# Side-chain changes in a nanobody against a clostridial anti-sigma factor antagonist

The starting design was a nanobody (VHH) directed at an anti-sigma factor antagonist from Clostridia. Every complex described here was modelled, and every binding outcome was predicted from those models rather than measured.

Target sequence: MVKLEEQEKELTAFLSGDIDHHTAKEIREAIDLKAEQCRPEQLILDFKDVTFMDSSGIGLVMGRYKLMKELGGSVTVVHVSAHIRKVMILAGLDKLAVIQK

Starting nanobody: QVQLQESGGGLVQAGGSLRLSCAASGTLFRVIFMGWYRQAPGKEREFVATITSDGITAYADSVKGRFTISRDNAKNTVYLQMNSLKPEDTAVYYCAVVYGAVRPGYGPTTYWGQGTQVTVSS

Folding the sequences together gives this model.
Amino acid sequence: MVKLEEQEKELTAFLSGDIDHHTAKEIREAIDLKAEQCRPEQLILDFKDVTFMDSSGIGLVMGRYKLMKELGGSVTVVHVSAHIRKVMILAGLDKLAVIQK
Amino acid sequence: QVQLQESGGGLVQAGGSLRLSCAASGTLFRVIFMGWYRQAPGKEREFVATITSDGITAYADSVKGRFTISRDNAKNTVYLQMNSLKPEDTAVYYCAVVYGAVRPGYGPTTYWGQGTQVTVSS
């Protein structure tokens, strides 16, 4: 599930529940539509309420990085658990996006 | 369990190419991503490239444009095509599989290969 909040040059996507192959399409489509409309300088992906993540979660971040790079902006990942952060670092996402606790 | 077998390393002159392969076997239904990492003498192991089960890729800046990760799902094999090799690419290259999912309280398991030496002479 995703909730979007636009403030100035930031777009925040609050992610919650499961990020898997069943949920990922709607999440990325909602984010991409809003990002293309408002063209933020920063897209914030908030993982605070994420309870489950498979490969779709890694793909969500990678895909949003590629989109934001084409829009001239950046991606920041926030409120990741220690396990999510470790997986993202191993996947190389810390080279693409800022990853904060 | 997941077992990994790397191949394709060797000695090559600068500007040359190599293709690394990593065949995965065992329980593979929950692979999150597969990747290549490298470790030069006296340095920490570093990320090179990853590919998710859906085919989405990421690369280290130092190899972007020169290296290509790909996978053959039928053979459960991941490849690293390394072009325009430089002496600084010299390292042991490791394949890894990250298996499982992330849940509150625990994360997935990482399986590593034994490594294959790549040596790029000037």
């Amino acid at each position: 599930m995703v909730k979007l909040e636009e403030q100035e040059k930031e777009l925040t996507a609050f992610l919650s529940g499961d990020i898997d192959h069943h949920t990922a399409k709607e999440i990325r489509e909602a984010i991409d539509l809003k990002a293309e409309q408002c063209r933020p300088e920063q897209l914030i992906l908030d993982f605070k309420d994420v309870t489950f993540m498979d490969s779709s979660g890694i793909g969500l971040v990678m895909g949003r990085y590629k989109l934001m790079k084409e829009l001239g902006g950046s991606v920041t990942v926030v409120h990741v658990s220690a396990h999510i952060r470790k997986v993202m670092i191993l996947a190389g996402l810390d080279k693409l996006a800022v990853i904060q606790k | 369990q997941v077992q990994l077998q790397e191949s394709g390393g060797g000695l090559v002159q600068a500007g040359g190419s190599l293709r690394l392969s990593c065949a995965a076997s065992g329980t593979l239904f929950r692979v999150i991503f597969m990747g290549w990492y490298r470790q030069a003498p006296g340095k920490e192991r570093e990320f090179v490239a990853t590919i998710t089960s859906d085919g989405i890729t990421a690369y280290a800046d130092s190899v972007k444009g020169r290296f290509t990760i790909s996978r053959d799902n039928a053979k459960n094999t991941v490849y690293l095509q390394m072009n325009s090799l430089k002496p600084e690419d010299t390292a042991v290259y490791y394949c890894a599989v990250v298996y499982g999912a992330v849940r509150p309280g625990y994360g997935p398991t990482t399986y590593w290969g034994q490594g294959t030496q790549v040596t790029v002479s000037s």

Residues are numbered sequentially along each chain, not by an antibody scheme.

The nanobody sat across a largely helical surface. Binder F33, Y37, V98, T110 and W112 gathered around target L90, while binder Y37 and T50 hydrogen-bonded to the backbone of target L90 and A91, respectively. In CDR2, T52, I56 and A58 lay against target M62. Target S55 was met by binder I32 and S53.

CDR3 ran along target T51 to M53, with binder V102 pairing backbone to backbone with M53. The backbone of binder G105, Y106 and G107 hydrogen-bonded to target H83. This design was the first lead.

## 1. D54→N

D54→N in CDR2 was predicted to be neutral. The binder's aspartate had only grazed target H21 and S55, and asparagine grazed S55 alone. Binder V102 also lost its contact with target V87. Removing this loosely engaged charge brought no evident gain, and the change was not kept.

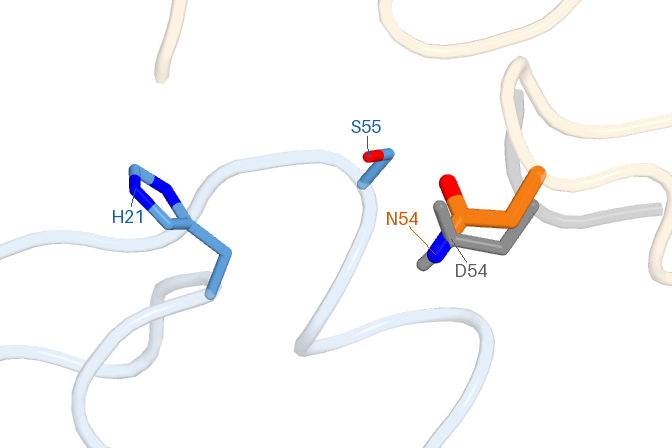
Binder D54→N near target H21 and S55, with the old side chain in gray, the new one in orange and target residues in blue. Each close-up shows one of several predicted models, with close polar atoms joined by dashes; the text follows the consensus of the predictions, so the two can differ.

## 2. F33→W

With F33→W in CDR1, the candidate came out far behind in the prediction. Phenylalanine had rested on target L90 and A91, whereas the tryptophan variant could not be placed reliably. The larger ring may not have fitted this hydrophobic patch. F33 stayed.

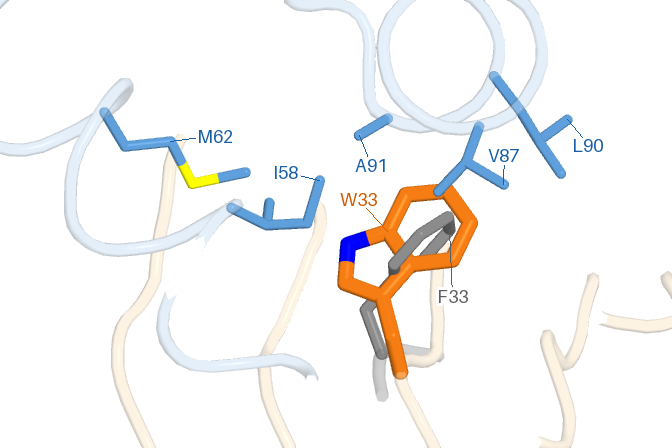
Binder F33→W with target I58, M62, V87, L90 and A91.

## 3. G107→I

G107→I in CDR3 made no appreciable difference to predicted binding. Glycine's backbone hydrogen bond to target H83 gave way to isoleucine packing against the same residue, plausibly an even trade. The current lead stood.

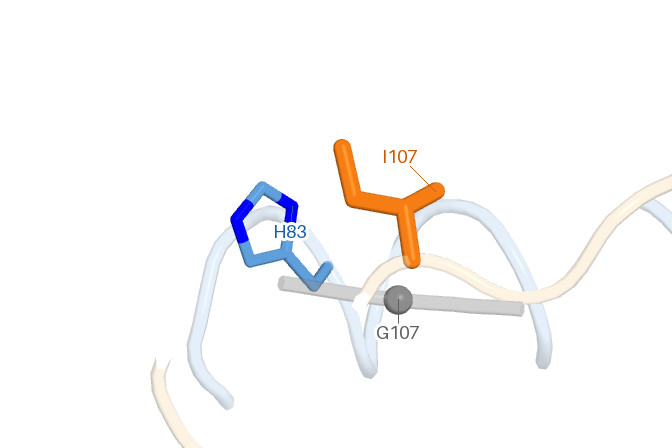
Binder G107→I beside target H83.

## 4. P104→S

The CDR3 change P104→S was computed to be neutral. Proline had leaned on target T51, which serine scarcely reached. That contact seemed to contribute little, and the change was set aside.

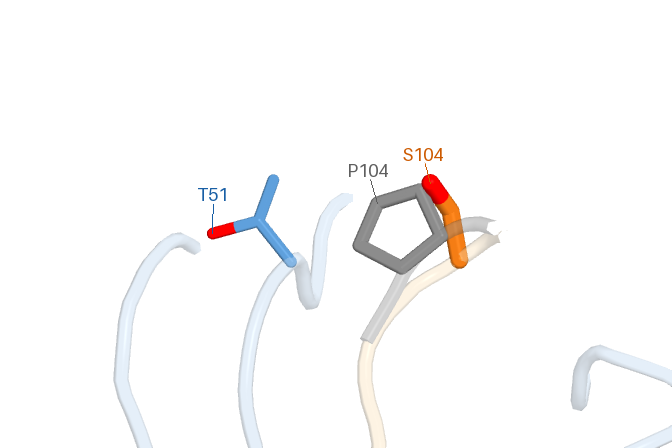
Binder P104→S beside target T51.

## 5. I32→Y

I32→Y in CDR1 gave a poorer predicted binder. Isoleucine had touched only target S55. Tyrosine spread across target M53, D54, S55, I58 and V87 and hydrogen-bonded to the M53 backbone.

Meanwhile, binder V102 lost target V87, and binder G107 lost its hydrogen bond to target H83. The ring may have won its contacts by disturbing the fit of its neighbours, a reminder that more contacts at one position need not help the whole interface. I32 was retained.

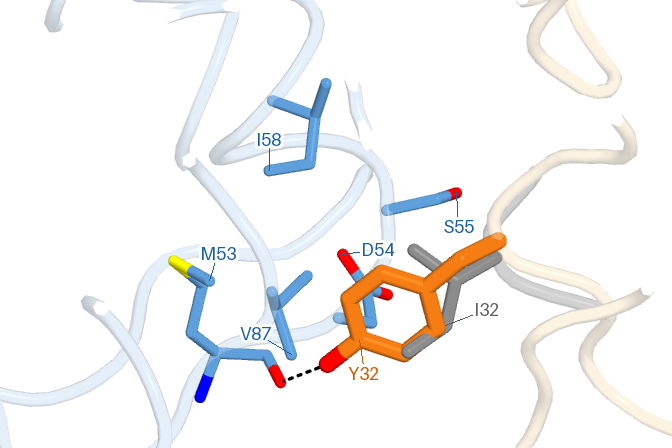
Binder I32→Y with target M53, D54, S55, I58 and V87.

## 6. F33→R

F33→R was predicted to be strongly deleterious. No dependable pose emerged, so arginine's contacts could not be read. Since both a charged side chain and a larger aromatic had fared badly, the patch at target L90 and A91 appeared to favor phenylalanine's size as well as its nonpolar character. The candidate was dropped.

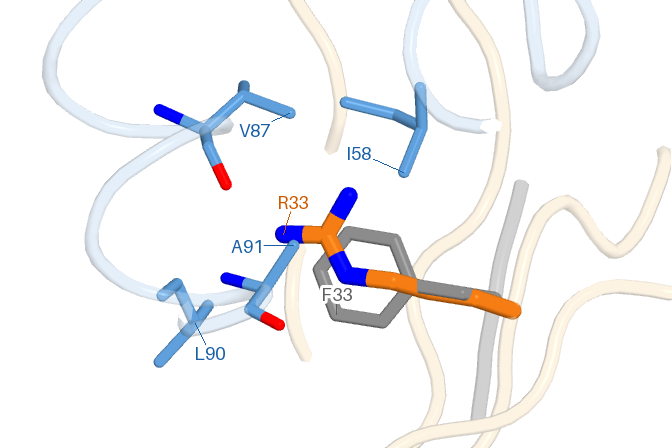
Binder F33→R, laid onto the earlier design's pose, with target I58, V87, L90 and A91.

## 7. R103→V

The candidate carrying R103→V in CDR3 came out level with the current lead in the prediction. Valine lay against target F52 as arginine had, suggesting that this contact needed neither a long side chain nor a positive charge. R103 remained.

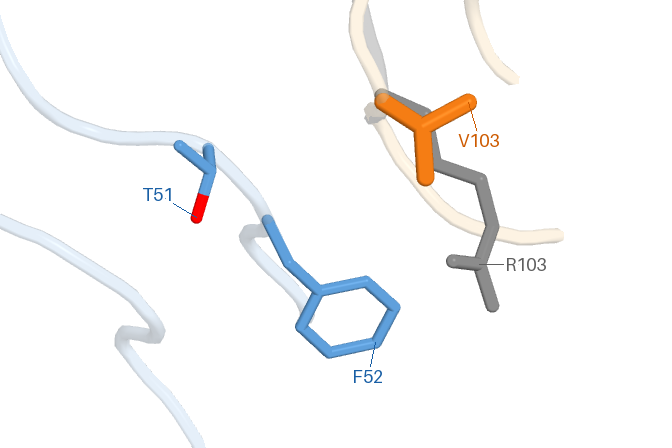
Binder R103→V with target T51 and F52.

## 8. I32→N

With I32→N, the nanobody was predicted to bind more weakly. Asparagine kept the contact with target S55 and added a hydrogen bond to its backbone, while binder F33 gained target I58. However, binder G107 again lost its bond to target H83. The new hydrogen bond may not have repaid that loss and the cost of taking an amide out of water. The change was discarded.

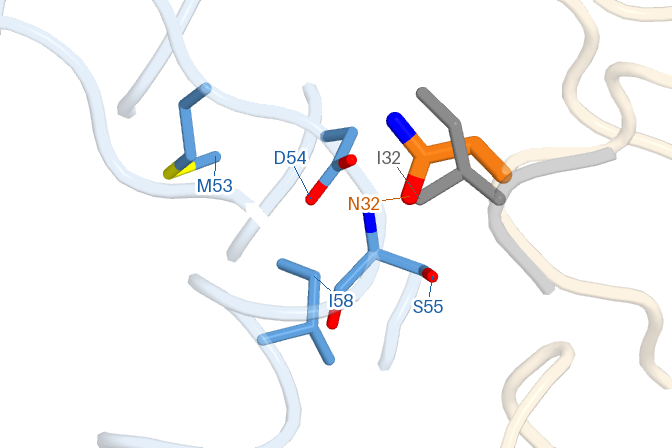
Binder I32→N with target M53, D54, S55 and I58.

## 9. I56→D

I56→D in CDR2 was computed to be favorable. Aspartate sat against target G59 and M62 just as isoleucine had, so these contacts did not require a hydrophobic side chain. Nearby, binder D54 gained a hydrogen bond to target S55. The change may have helped CDR2 settle into a shape that allowed this bond. This candidate became the current lead.

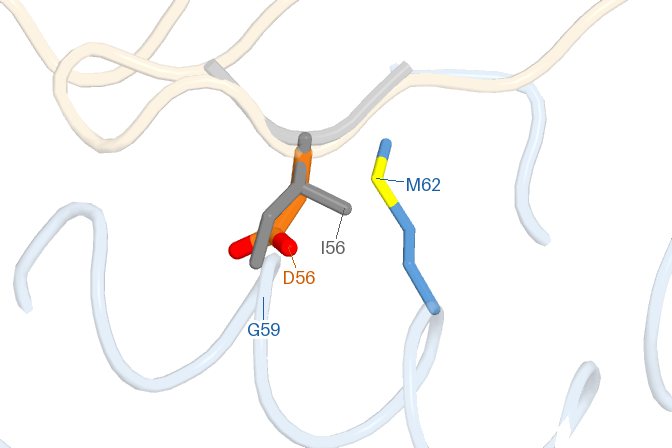
Binder I56→D with target G59 and M62.

## 10. A58→Y

Adding A58→Y in CDR2 produced a much poorer predicted binder. Tyrosine kept alanine's contact with target M62 and reached target L96, but the surrounding loop lost ground. Binder T52 came off target M62, binder D56 came off target G59, and binder D54 lost its bond to target S55. The bulky ring probably wedged CDR2 away from the helix. A58 was kept.

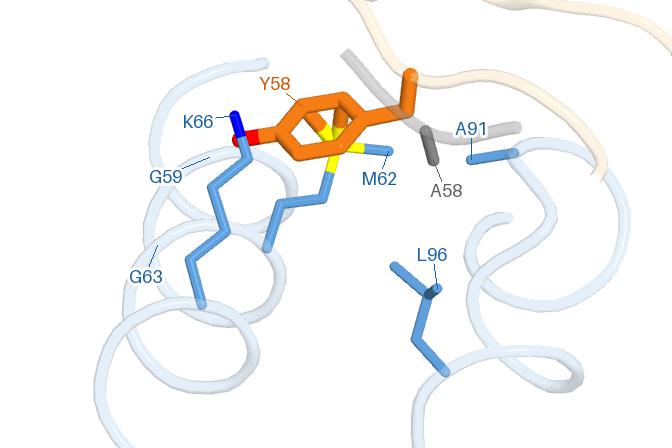
Binder A58→Y with target G59, M62, G63, K66, A91 and L96.

## 11. G105→R

Predicted binding was essentially unchanged by G105→R in CDR3. Glycine's backbone hydrogen bond to target H83 disappeared, and arginine merely brushed that residue. The bond appeared dispensable, but the change offered no advantage and was not adopted.

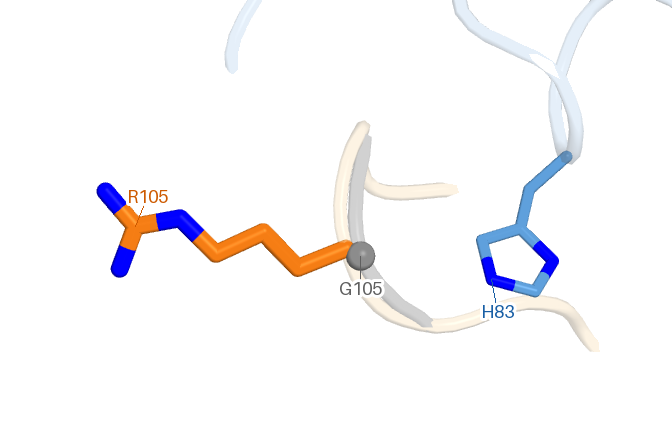
Binder G105→R beside target H83.

## 12. I32→H

I32→H was computed to be unfavorable. In place of isoleucine's packing on target S55, histidine lay against target D54 and hydrogen-bonded to the S55 backbone. The binder's own D54 lost its bond to target S55. Once more, a polar gain at position 32 seemed to come at the expense of a bond elsewhere, and the current lead held.

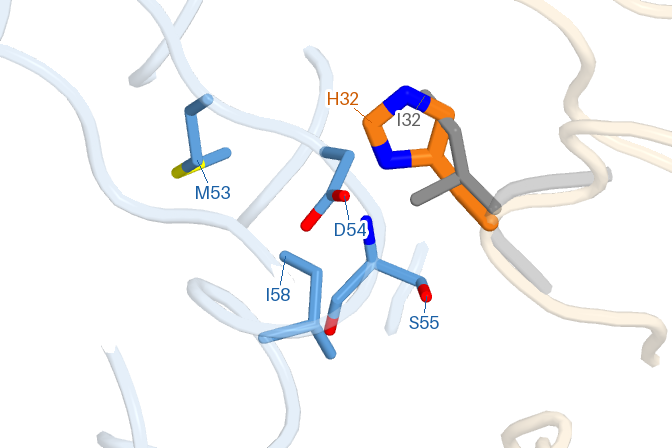
Binder I32→H with target M53, D54, S55 and I58.

## 13. Y99→D

The candidate with Y99→D in CDR3 was predicted to bind more tightly. Neither tyrosine nor aspartate made a persistent contact with the target, so direct contacts did not explain the result. An effect on loop shape or electrostatics was possible. The current lead now carried I56→D + Y99→D.

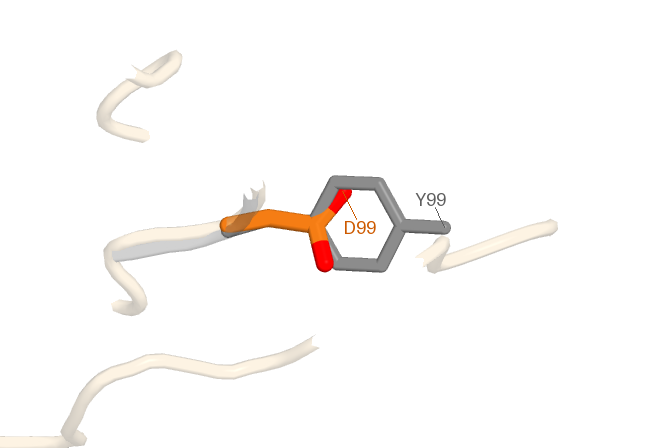
Binder Y99→D, with no target residue close enough to be drawn.

## 14. I32→Y

Made on this new background, I32→Y came out far behind in the prediction. Tyrosine only skimmed target S55, where isoleucine had packed, and showed none of its broad reach from candidate 5. Binder D56 picked up target M62, a contact absent from the current lead, but binder D54 lost its bond to target S55. Tyrosine had thus been unfavorable with two quite different sets of contacts, which suggested a poor fit at this position. It was not kept.

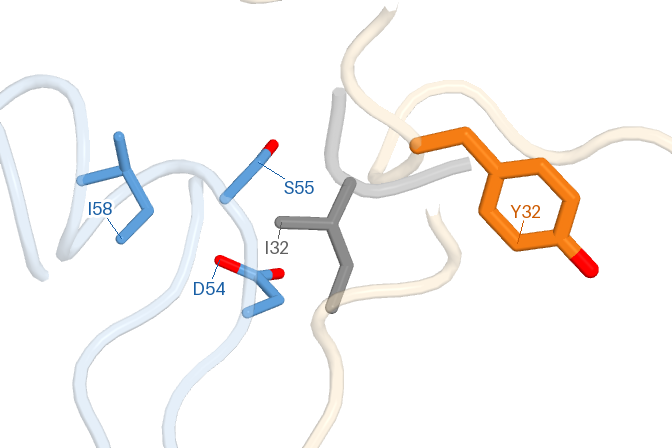
Binder I32→Y with target D54, S55 and I58.

## 15. G107→Q

G107→Q was predicted to be neutral. Like isoleucine before it, glutamine replaced the backbone hydrogen bond to target H83 with packing. The position seemed to accept polar and nonpolar side chains without benefiting from either, and glycine stayed.

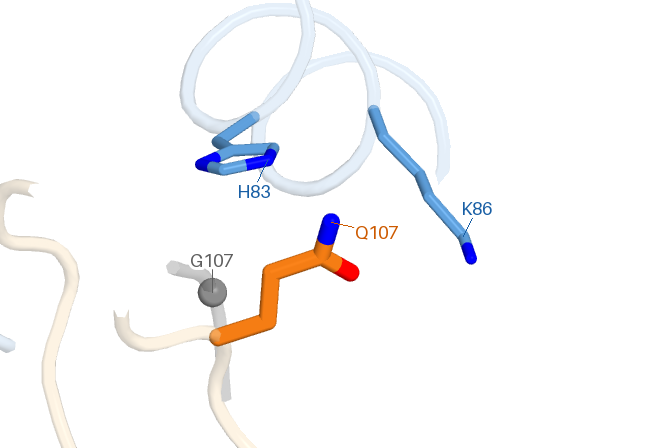
Binder G107→Q with target H83 and K86.

## 16. G105→M

The prediction put G105→M about even with the current lead. In that lead, glycine made only a glancing contact with target H83, and methionine restored the backbone hydrogen bond. Regaining the bond mattered as little as losing it had in candidate 11, so the change was left out.

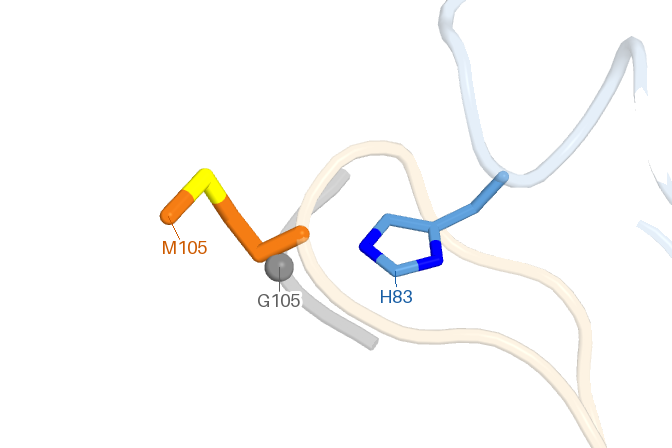
Binder G105→M beside target H83.

## The resulting design

The best design carried I56→D + Y99→D and was a far better predicted binder than the starting nanobody.

Final nanobody: QVQLQESGGGLVQAGGSLRLSCAASGTLFRVIFMGWYRQAPGKEREFVATITSDGDTAYADSVKGRFTISRDNAKNTVYLQMNSLKPEDTAVYYCAVVDGAVRPGYGPTTYWGQGTQVTVSS

Its confidently modelled interface kept most of the original contacts. It added the hydrogen bond from binder D54 to target S55 and a salt bridge from binder R30 to target D54, while binder V98, G105 and Y106 no longer made steady contacts. The salt bridge's contribution was not tested separately.

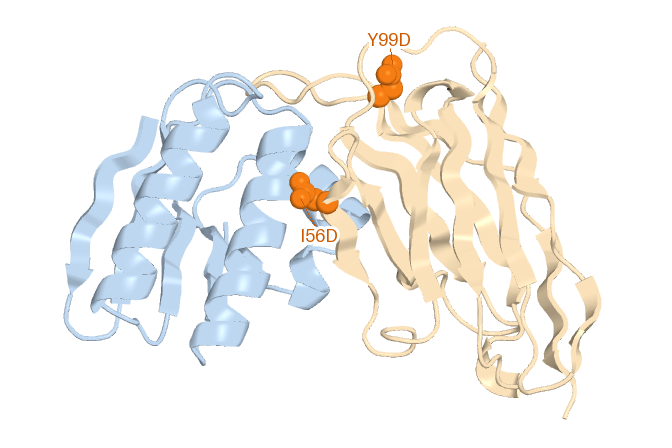
The whole final complex, with the target in pale blue, the binder in pale orange and the side chains from I56→D + Y99→D as orange spheres.

## What this target wants from a binder

The predictions favored a close hydrophobic fit around target L90 and A91, with phenylalanine at binder position 33 rather than tryptophan or arginine. Binder Y37, F47, T50, T110 and W112 completed that patch, and binder V102 held target M53, although none of these was varied.

Along the target helix from S55 to M62, the models preferred isoleucine at binder position 32, aspartate at 56 and a small alanine at 58. Tyrosine, asparagine or histidine at 32 and tyrosine at 58 were changes to avoid, as each came with lost contacts elsewhere. Aspartate was also favored over tyrosine at binder position 99, despite making no steady contact.

Binder positions 103, 104, 105 and 107 tolerated every change tried, with no predicted gain. Overall, the predictions favored preserving the snug fit at 32, 33 and 58 and placing acidic side chains at 56 and 99.